Engineering an antibody Fv against a Corallincola DUF4878 domain-containing protein

The surface covered by this antibody was a largely helical patch of a DUF4878 domain-containing protein from Corallincola, where charged side chains lay among aliphatic and aromatic ones. All structures and outcomes described here were computed, and none was measured in an experiment.

Target sequence: MKARRINALISLLCAFLLLTGCEEKVSTPEQAAIDFFAAIYIRADVNEATKYCMPELAELLVHYRSAHSVKRHVVGLSMNDVELTLSDTDADFFRKVATQAQVTVHFKGKIDGGVREDERTVIVVKKGLEWYVESIKPDIFMTNG

Starting Fv: VH: QVQLQQSDAELVKPGASVKISCKASGYTFKERIVHWVKQKPEQGLEWIGYIELADGETKYNEKFKGKATLTADKSSSTAYMQLNSLTSEDSAVYFCKMIPGSYWGQGTTLTVSS VL: DIVMTQSQKFMSTSLGNRVSVTCKASQNVNNYLAWFQQKPGQSPKTLIYSTSLRASGVPDRFTGSGSGTDFTLTINNVQSEDLAEYFCQQTNSDSYTFGGGTKLEIK

Predicted starting complex, target first:
Amino acid sequence: MKARRINALISLLCAFLLLTGCEEKVSTPEQAAIDFFAAIYIRADVNEATKYCMPELAELLVHYRSAHSVKRHVVGLSMNDVELTLSDTDADFFRKVATQAQVTVHFKGKIDGGVREDERTVIVVKKGLEWYVESIKPDIFMTNG
Amino acid sequence: QVQLQQSDAELVKPGASVKISCKASGYTFKERIVHWVKQKPEQGLEWIGYIELADGETKYNEKFKGKATLTADKSSSTAYMQLNSLTSEDSAVYFCKMIPGSYWGQGTTLTVSS
Amino acid sequence: DIVMTQSQKFMSTSLGNRVSVTCKASQNVNNYLAWFQQKPGQSPKTLIYSTSLRASGVPDRFTGSGSGTDFTLTINNVQSEDLAEYFCQQTNSDSYTFGGGTKLEIK
Repeated sequence: MKARRINALISLLCAFLLLTGCEEKVSTPEQAAIDFFAAIYIRADVNEATKYCMPELAELLVHYRSAHSVKRHVVGLSMNDVELTLSDTDADFFRKVATQAQVTVHFKGKIDGGVREDERTVIVVKKGLEWYVESIKPDIFMTNG
Repeated sequence: QVQLQQSDAELVKPGASVKISCKASGYTFKERIVHWVKQKPEQGLEWIGYIELADGETKYNEKFKGKATLTADKSSSTAYMQLNSLTSEDSAVYFCKMIPGSYWGQGTTLTVSS
Repeated sequence: DIVMTQSQKFMSTSLGNRVSVTCKASQNVNNYLAWFQQKPGQSPKTLIYSTSLRASGVPDRFTGSGSGTDFTLTINNVQSEDLAEYFCQQTNSDSYTFGGGTKLEIK
């Protein structure tokens, strides 16, 4: 019966698509950078942001606790109503073999009610199968050696 | 490698003041926060306060307001804790801890003896 | 101030076992909870912050869990170098209160 075979094929195709990762999220340097800043600027959830970064940066976020303080002291950009887009990144073909990348994120939003645009470049590193923000450029810390 | 070096052990009389230092060396982030912790064997660990080296901003445990004063020299990456009006209750080991990285100093033993 | 209670002052175990050190807060501290290890005669060492984030250089056999008021440090496959006292600390409020500590002994 042709209708039964067609319905079975459609069901198998849908199941296959679900199994091949319709819900799987591939970890990329760009996604880690976007998720990190979105947690801070869009969701105001510092706890979430700590999941996207390396231990030392996460410790700094925990010290400041609030998204307001993190924006001011860690990112150096006290912006509201933020739209995040990608500006620049390292060459794509090295991502699978590289364990470090730079990602530039573009910010458009408001500072004291006025529309402003700015950028931050992050260093992201691969640990296992996941990418994590290690540092934010310009470096918010520097040593005198 | 980041290292935190605290000043030497102190033996002082009641009523005096003491100033303990905590100096960082090596590569670190620009934003550095130094926490101070008191340890007595029978009482465990007590948080005293912190100081942000970049702007000198401080927070204190209410228990230690008036007892402890935190200061810093940003150019030398050194934090200081002054303890005033010392009594035997102030005899303890005092630690500094710097974040990010959670580096701990070696501790400074303070003995206040009559 | 938020009181942090470690109800077990002493714990004993054998090499290779799993142990759990517990910590209870008198009020919600969200996930702002840290764990420290202190070996005799040494400075504390940070193991975990933000409930489950492992500090650099800490073996993955140390794990933290919990939320709100109830927190656990789990040590899997206990080693002889794990002989130490373990402290929790809440970092949710400006009192930054420590637990009383749990001394781990290895039979």

Numbering runs sequentially along each chain rather than by an antibody scheme. Binder residues are marked VH or VL, and unmarked residues belong to the target.

In the starting model, CDR-H3 lay against the target's Glu56, Glu59 and His63, while CDR-H1 and CDR-H2 converged on His63 and Tyr64. The VL domain reached Asn47, Pro55, Ala58, Glu59 and Val62, and its third CDR gathered polar groups around Arg65. Each trial was compared with the reference, the best design up to that point, which was initially the starting Fv.

Trial 1. VL Asn31Leu, in CDR-L1, was predicted to leave binding about the same. The asparagine had rested against the target's Asn47 and formed a hydrogen bond with it. Leucine, similar in size but lacking the amide, made no lasting contact. The hydrogen bond therefore seemed to be worth little, perhaps because water could serve as a partner equally well. The reference was unchanged.

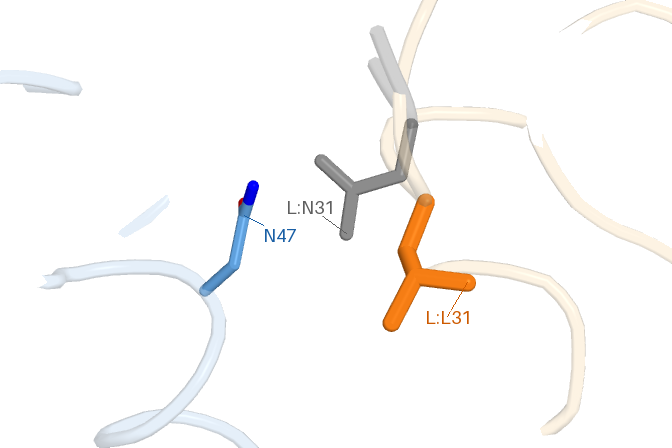
VL Asn31Leu beside the target's Asn47, with the old side chain in gray, the new one in orange and target residues in blue. Here and below, any dashes link polar atoms that lie close in one sampled model; some don't hold up in repeat predictions, and the text doesn't count them.

Trial 2. With VH Ser102Arg in CDR-H3, the Fv was predicted to bind worse. Serine had donated a hydrogen bond to Glu59. Arginine might seem a natural partner for a carboxylate, but the variant could not be placed reliably on the target. One possible reading was that the site suited a short donor and could not accommodate a long one. Serine was retained.

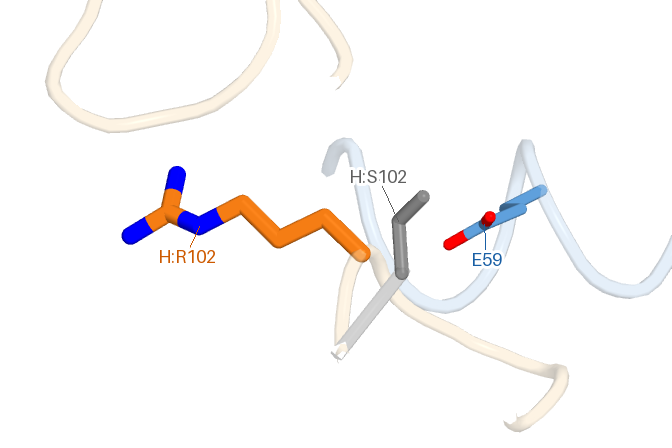
VH Ser102Arg near Glu59, with the variant superimposed on the earlier design's pose.

Trial 3. VH Ala54Phe, in CDR-H2, was predicted to boost binding. Alanine had made no steady contact, whereas the phenyl ring reached Thr143, near the target's C-terminus. Elsewhere, VH Glu52 gained a hydrogen bond to Tyr64, and VL Tyr49 and VL Ser50 settled against Val62. VL Tyr49 lost its packing against Pro55, and VL Ser93 its backbone hydrogen bond to Arg65. The ring probably helped by burying additional surface, although the wider rearrangement may have contributed. This variant became the reference.

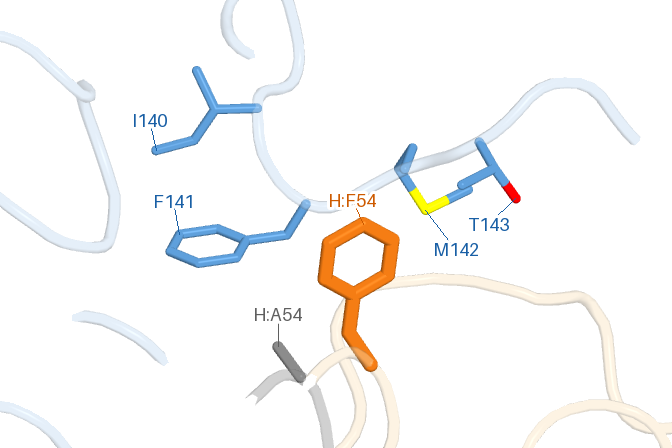
VH Ala54Phe with the target's Ile140, Phe141, Met142 and Thr143.

Trial 4. The CDR-H3 substitution VH Pro100Ala gave an Fv predicted to bind far worse. Proline had lain against Glu56, and with alanine no dependable model of the complex emerged. Because its ring restricts backbone rotation, proline may also have held this short loop in the shape needed for its neighbors to meet Glu59. The substitution was discarded.

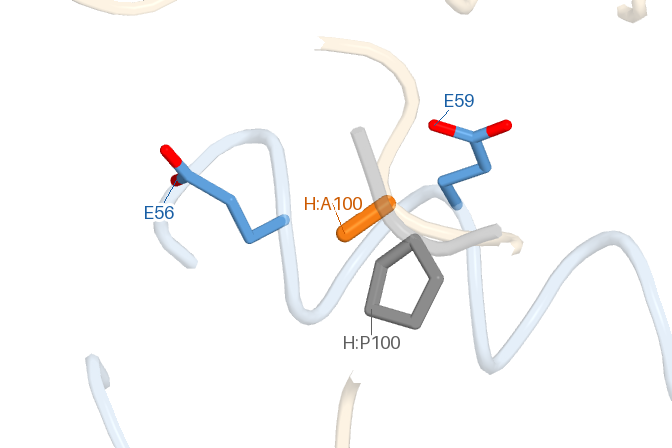
VH Pro100Ala with Glu56 and Glu59 of the target.

Trial 5. VH Ile33Trp, in CDR-H1, was predicted to diminish binding greatly. Isoleucine had fitted against His63, but the tryptophan variant had no convincing position on the target. VH Tyr50 and VH Ile99 also surrounded that histidine, so there may have been too little room for an indole. The reference stood.

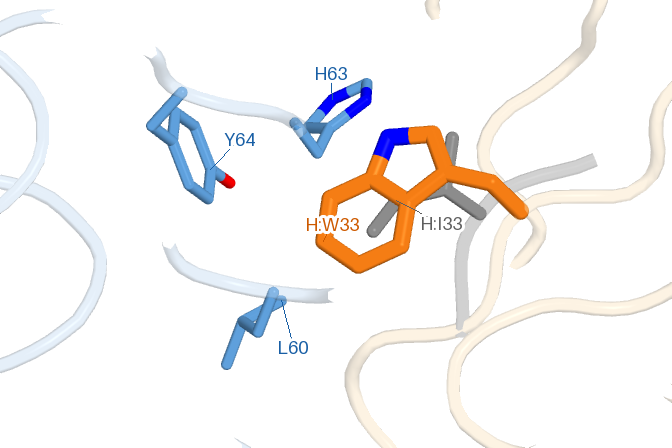
VH Ile33Trp with the target's Leu60, His63 and Tyr64.

Trial 6. Together, VH Glu31Ile in CDR-H1 and VH Gly101Arg in CDR-H3 produced no appreciable change in predicted binding. In the reference, VH Glu31 lay against Leu60, while the isoleucine only grazed Phe141. The arginine preserved the glycine's backbone hydrogen bond to Glu59 and added packing and a salt bridge with Glu56. VH Arg32 also came against Leu60 and Phe141, and VH Phe54 against Asn144, but VH Ile99 lost contact with His63. Gains and losses may have cancelled, and the effects of the individual substitutions could not be separated. Neither was kept.

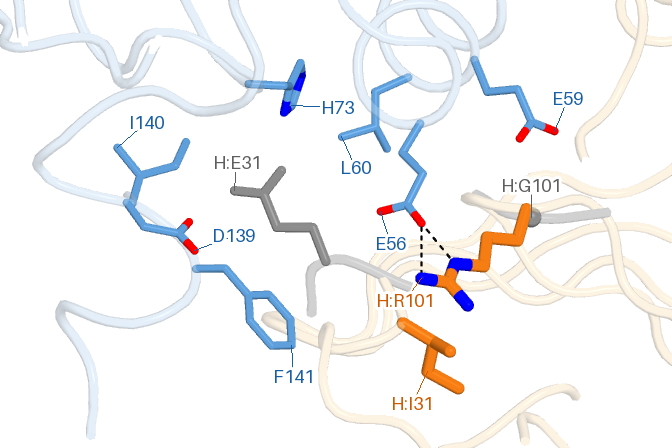
VH Glu31Ile and VH Gly101Arg among target residues including Glu56, Glu59, Leu60 and Phe141.

Trial 7. The variant carrying VH Ile99Asp in CDR-H3 was predicted to bind worse. Isoleucine had spanned Glu59 and His63. Aspartate gave up that packing and put a negative charge close to Glu59, which probably repelled it. Hydrogen bonds from VH Glu52 to Tyr64 and from VL Tyr32 to the backbone of Arg65 also disappeared. Isoleucine stayed.

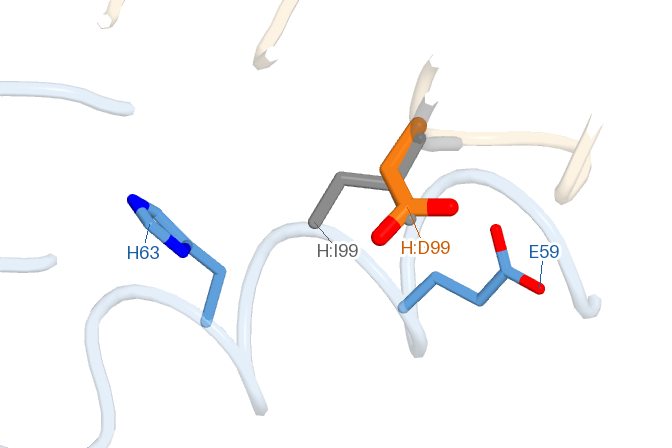
VH Ile99Asp beside the target's Glu59 and His63.

Trial 8. VH Ser102Gly was predicted to diminish binding. Without the hydroxyl, the side-chain hydrogen bond to Glu59 was lost and only a faint contact remained. New packing between VH Glu31 and Tyr64 evidently did not compensate. Since both a longer side chain and the absence of one had fared worse, this CDR-H3 position appeared to favor a small hydrogen-bond donor. The reference kept its serine.

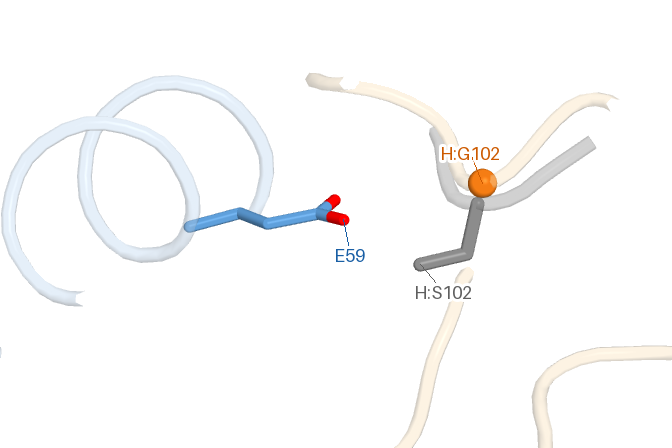
VH Ser102Gly next to Glu59 of the target.

Trial 9. With VH Ile33Asp, the Fv was predicted to bind far worse. The hydrocarbon that had covered His63 gave way to a carboxylate, and the binding geometry became uncertain. Excess bulk was an unlikely explanation this time. The cost of stripping water from a charged group seemed more plausible, and the substitution was dropped.

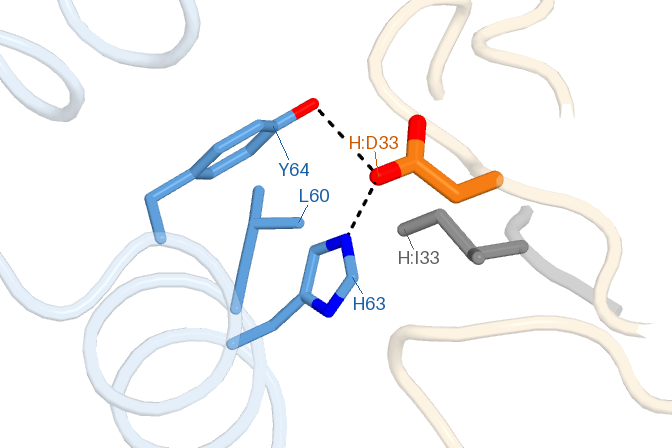
VH Ile33Asp with Leu60, His63 and Tyr64 of the target.

Trial 10. VH Phe54Val, in CDR-H2, was predicted to diminish binding. Phenylalanine had touched Thr143, but valine, like the original alanine, made no persistent contact. Hydrophobic character alone was apparently insufficient, and the side chain needed enough reach to meet the target. Phenylalanine remained in the reference.

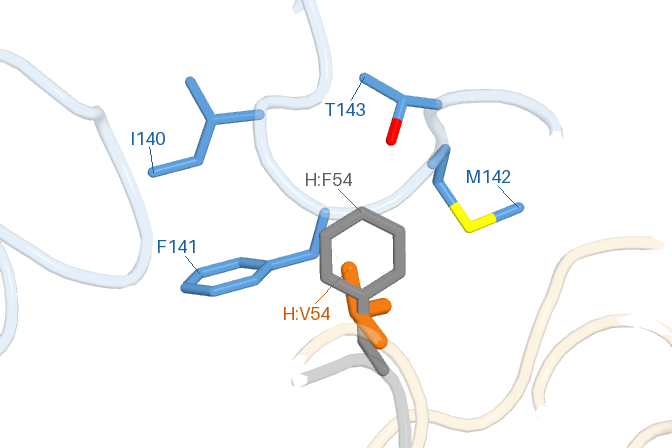
VH Phe54Val beside the target segment from Ile140 to Thr143.

Trial 11. Introducing VH Ile99Tyr gave a variant predicted to bind far worse. The isoleucine had nestled against Glu59 and His63, whereas the tyrosine variant yielded no reliable complex. A rigid aromatic ring may have crowded this part of CDR-H3. Taken with the aspartate result, this suggested a preference for a compact nonpolar side chain, and the reference was unchanged.

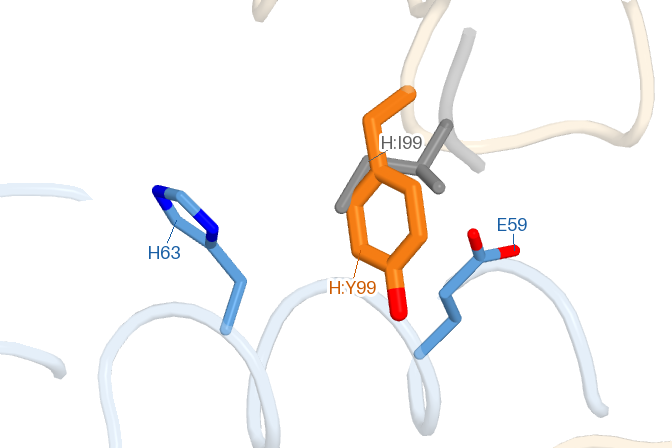
VH Ile99Tyr with the target's Glu59 and His63.

Trial 12. VH Ile33Asn was predicted to diminish binding. Asparagine still lay against His63, as isoleucine had, so the survival of that contact did not explain the outcome. A polar amide presumably made a poorer packing surface than a branched hydrocarbon. The penalty was smaller than for the similarly shaped aspartate, consistent with an additional cost for charge. Isoleucine was kept.

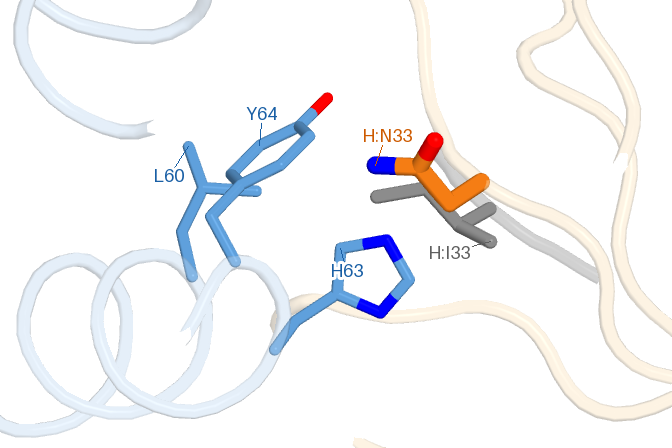
VH Ile33Asn near the target's Leu60, His63 and Tyr64.

Trial 13. The Fv with VH Glu31Gln in CDR-H1 was predicted to bind better. Glutamine maintained the glutamate's contact with Leu60 and also reached Phe141. The two side chains are almost the same shape, so the benefit probably came from removing a charge beside these nonpolar target residues. This variant became the reference.

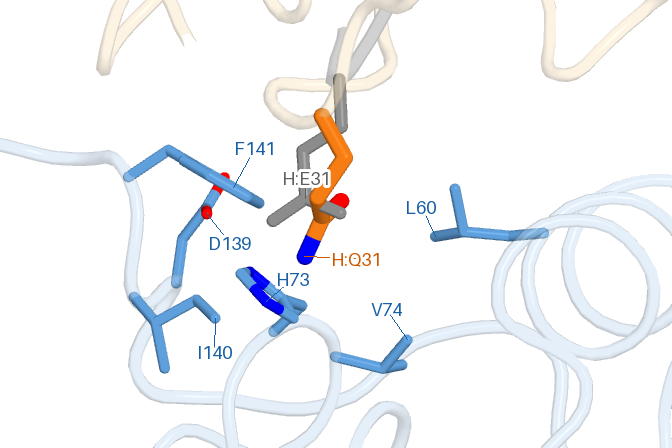
VH Glu31Gln among target residues including Leu60, His73, Asp139 and Phe141.

Trial 14. VH Ile33His was predicted to diminish binding sharply. Once an imidazole replaced the isoleucine against His63, the Fv could no longer be positioned with confidence. Histidine is flat and polar, and probably matched neither the shape nor the chemistry that the site favored. It was not carried forward.

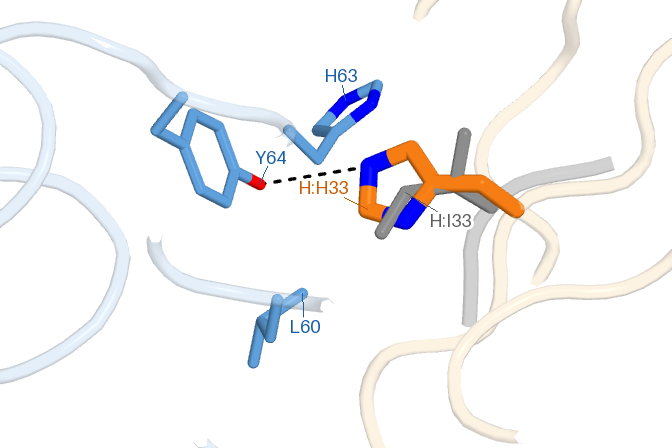
VH Ile33His with the target's Leu60, His63 and Tyr64.

Trial 15. Under VL Leu53Ser, in CDR-L2, predicted binding was essentially unchanged. Leucine had only brushed Thr50 and Ala58, and serine made no regular contact. Elsewhere, VH Glu52 left Tyr64 to hydrogen-bond with His63, while VH Gln31 took up a hydrogen bond to Tyr64. VL Tyr32 met Asn47, and VL Ser50 parted from Val62. These exchanges appeared to balance, and the leucine seemed peripheral. The reference stood.

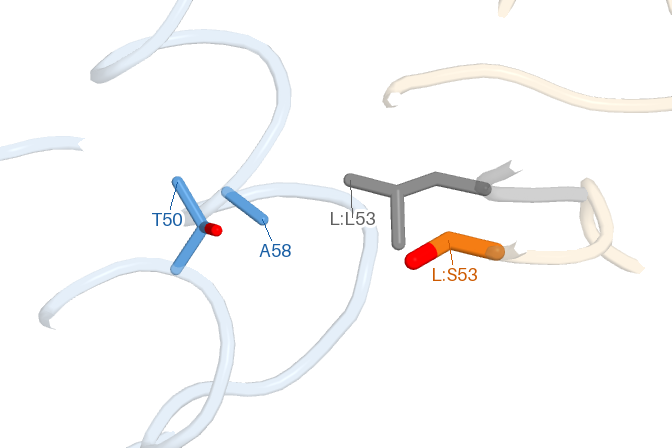
VL Leu53Ser near Thr50 and Ala58 of the target.

Trial 16. A variant combining VH Ile33Gln in CDR-H1 with VH Phe54Asp in CDR-H2 was predicted to bind far worse. In the reference, the isoleucine covered His63 and the phenylalanine now lay against Phe141. With both made polar, no trustworthy arrangement of the complex was found. Earlier trials had shown each position to be sensitive, so the loss could not be assigned to either substitution alone. Both were discarded.

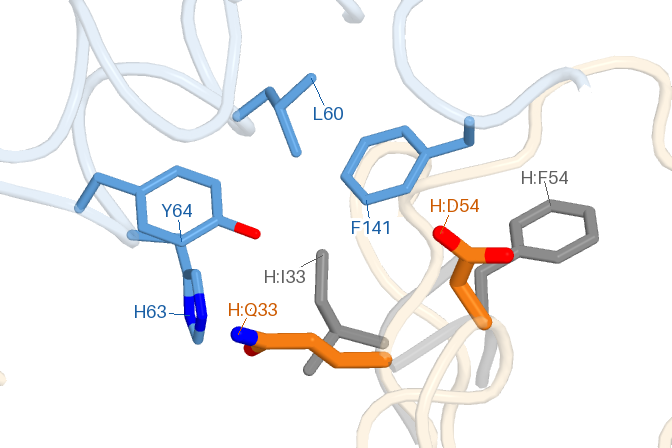
VH Ile33Gln and VH Phe54Asp, overlaid on the earlier design's pose, with Leu60, His63, Tyr64 and Phe141.

Trial 17. VH Phe29Val in CDR-H1 and VH Glu52Asp in CDR-H2 were together predicted to boost binding. The phenylalanine had rested against Glu56, whereas valine merely skimmed Met142. Aspartate kept the glutamate's hydrogen bond to Tyr64 but not its packing there. VH Gln31 left Leu60, and VH Arg32 moved against that residue while forming hydrogen bonds to Tyr64 and the backbone of His73. The smaller side chains may have let the loops reseat, but neither substitution was tested alone. Both were carried into the new reference.

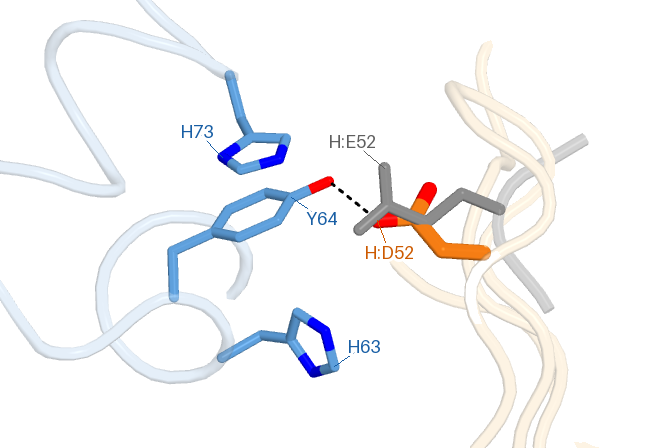
VH Glu52Asp with the target's His63, Tyr64 and His73.

This last reference was the best design overall. It carried VH Phe29Val, VH Glu31Gln, VH Glu52Asp and VH Ala54Phe, with VL unchanged. It was predicted to bind far better than the starting Fv, and its interface was modelled with confidence.

Final Fv: VH: QVQLQQSDAELVKPGASVKISCKASGYTVKQRIVHWVKQKPEQGLEWIGYIDLFDGETKYNEKFKGKATLTADKSSSTAYMQLNSLTSEDSAVYFCKMIPGSYWGQGTTLTVSS VL: DIVMTQSQKFMSTSLGNRVSVTCKASQNVNNYLAWFQQKPGQSPKTLIYSTSLRASGVPDRFTGSGSGTDFTLTINNVQSEDLAEYFCQQTNSDSYTFGGGTKLEIK

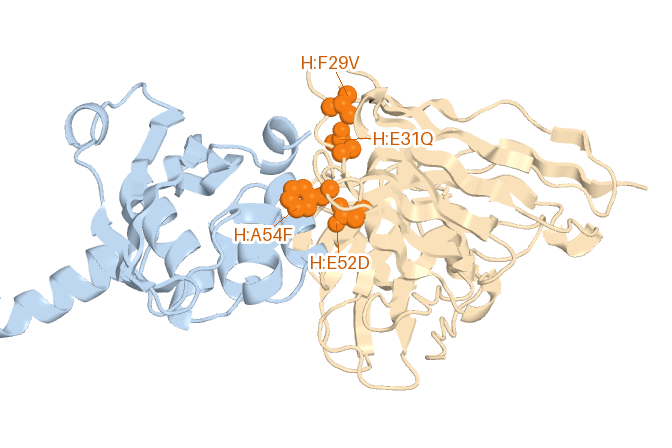
The final complex, with the target in pale blue, the binder in pale orange and side chains that differ from the start as orange spheres.

For this target, the predictions favored a close fit around Glu56, Glu59 and His63, supplied by isoleucines at VH 33 and VH 99, proline at VH 100 and a small hydroxyl at VH 102. At the edge of that core, they favored a neutral amide over glutamate at VH 31 and a large aromatic side chain at VH 54, which finally lay against His73, Ile140 and Phe141. VH Val29 and VH Asp52 were favored as a pair, with VH Arg32 and VH Asp52 hydrogen-bonding to Tyr64. VL tyrosines and CDR-L3 backbone groups held Val62 and Arg65, although these contacts were not tested directly, while VL 31 and VL 53 tolerated the substitutions tried.

The predictions disfavored bulky or polar replacements at VH 33, an acid or an aromatic ring at VH 99, loss of VH Pro100 or VH Ser102, and a short side chain at VH 54. Adding arginine near the target's glutamates brought no predicted gain in the variants tried.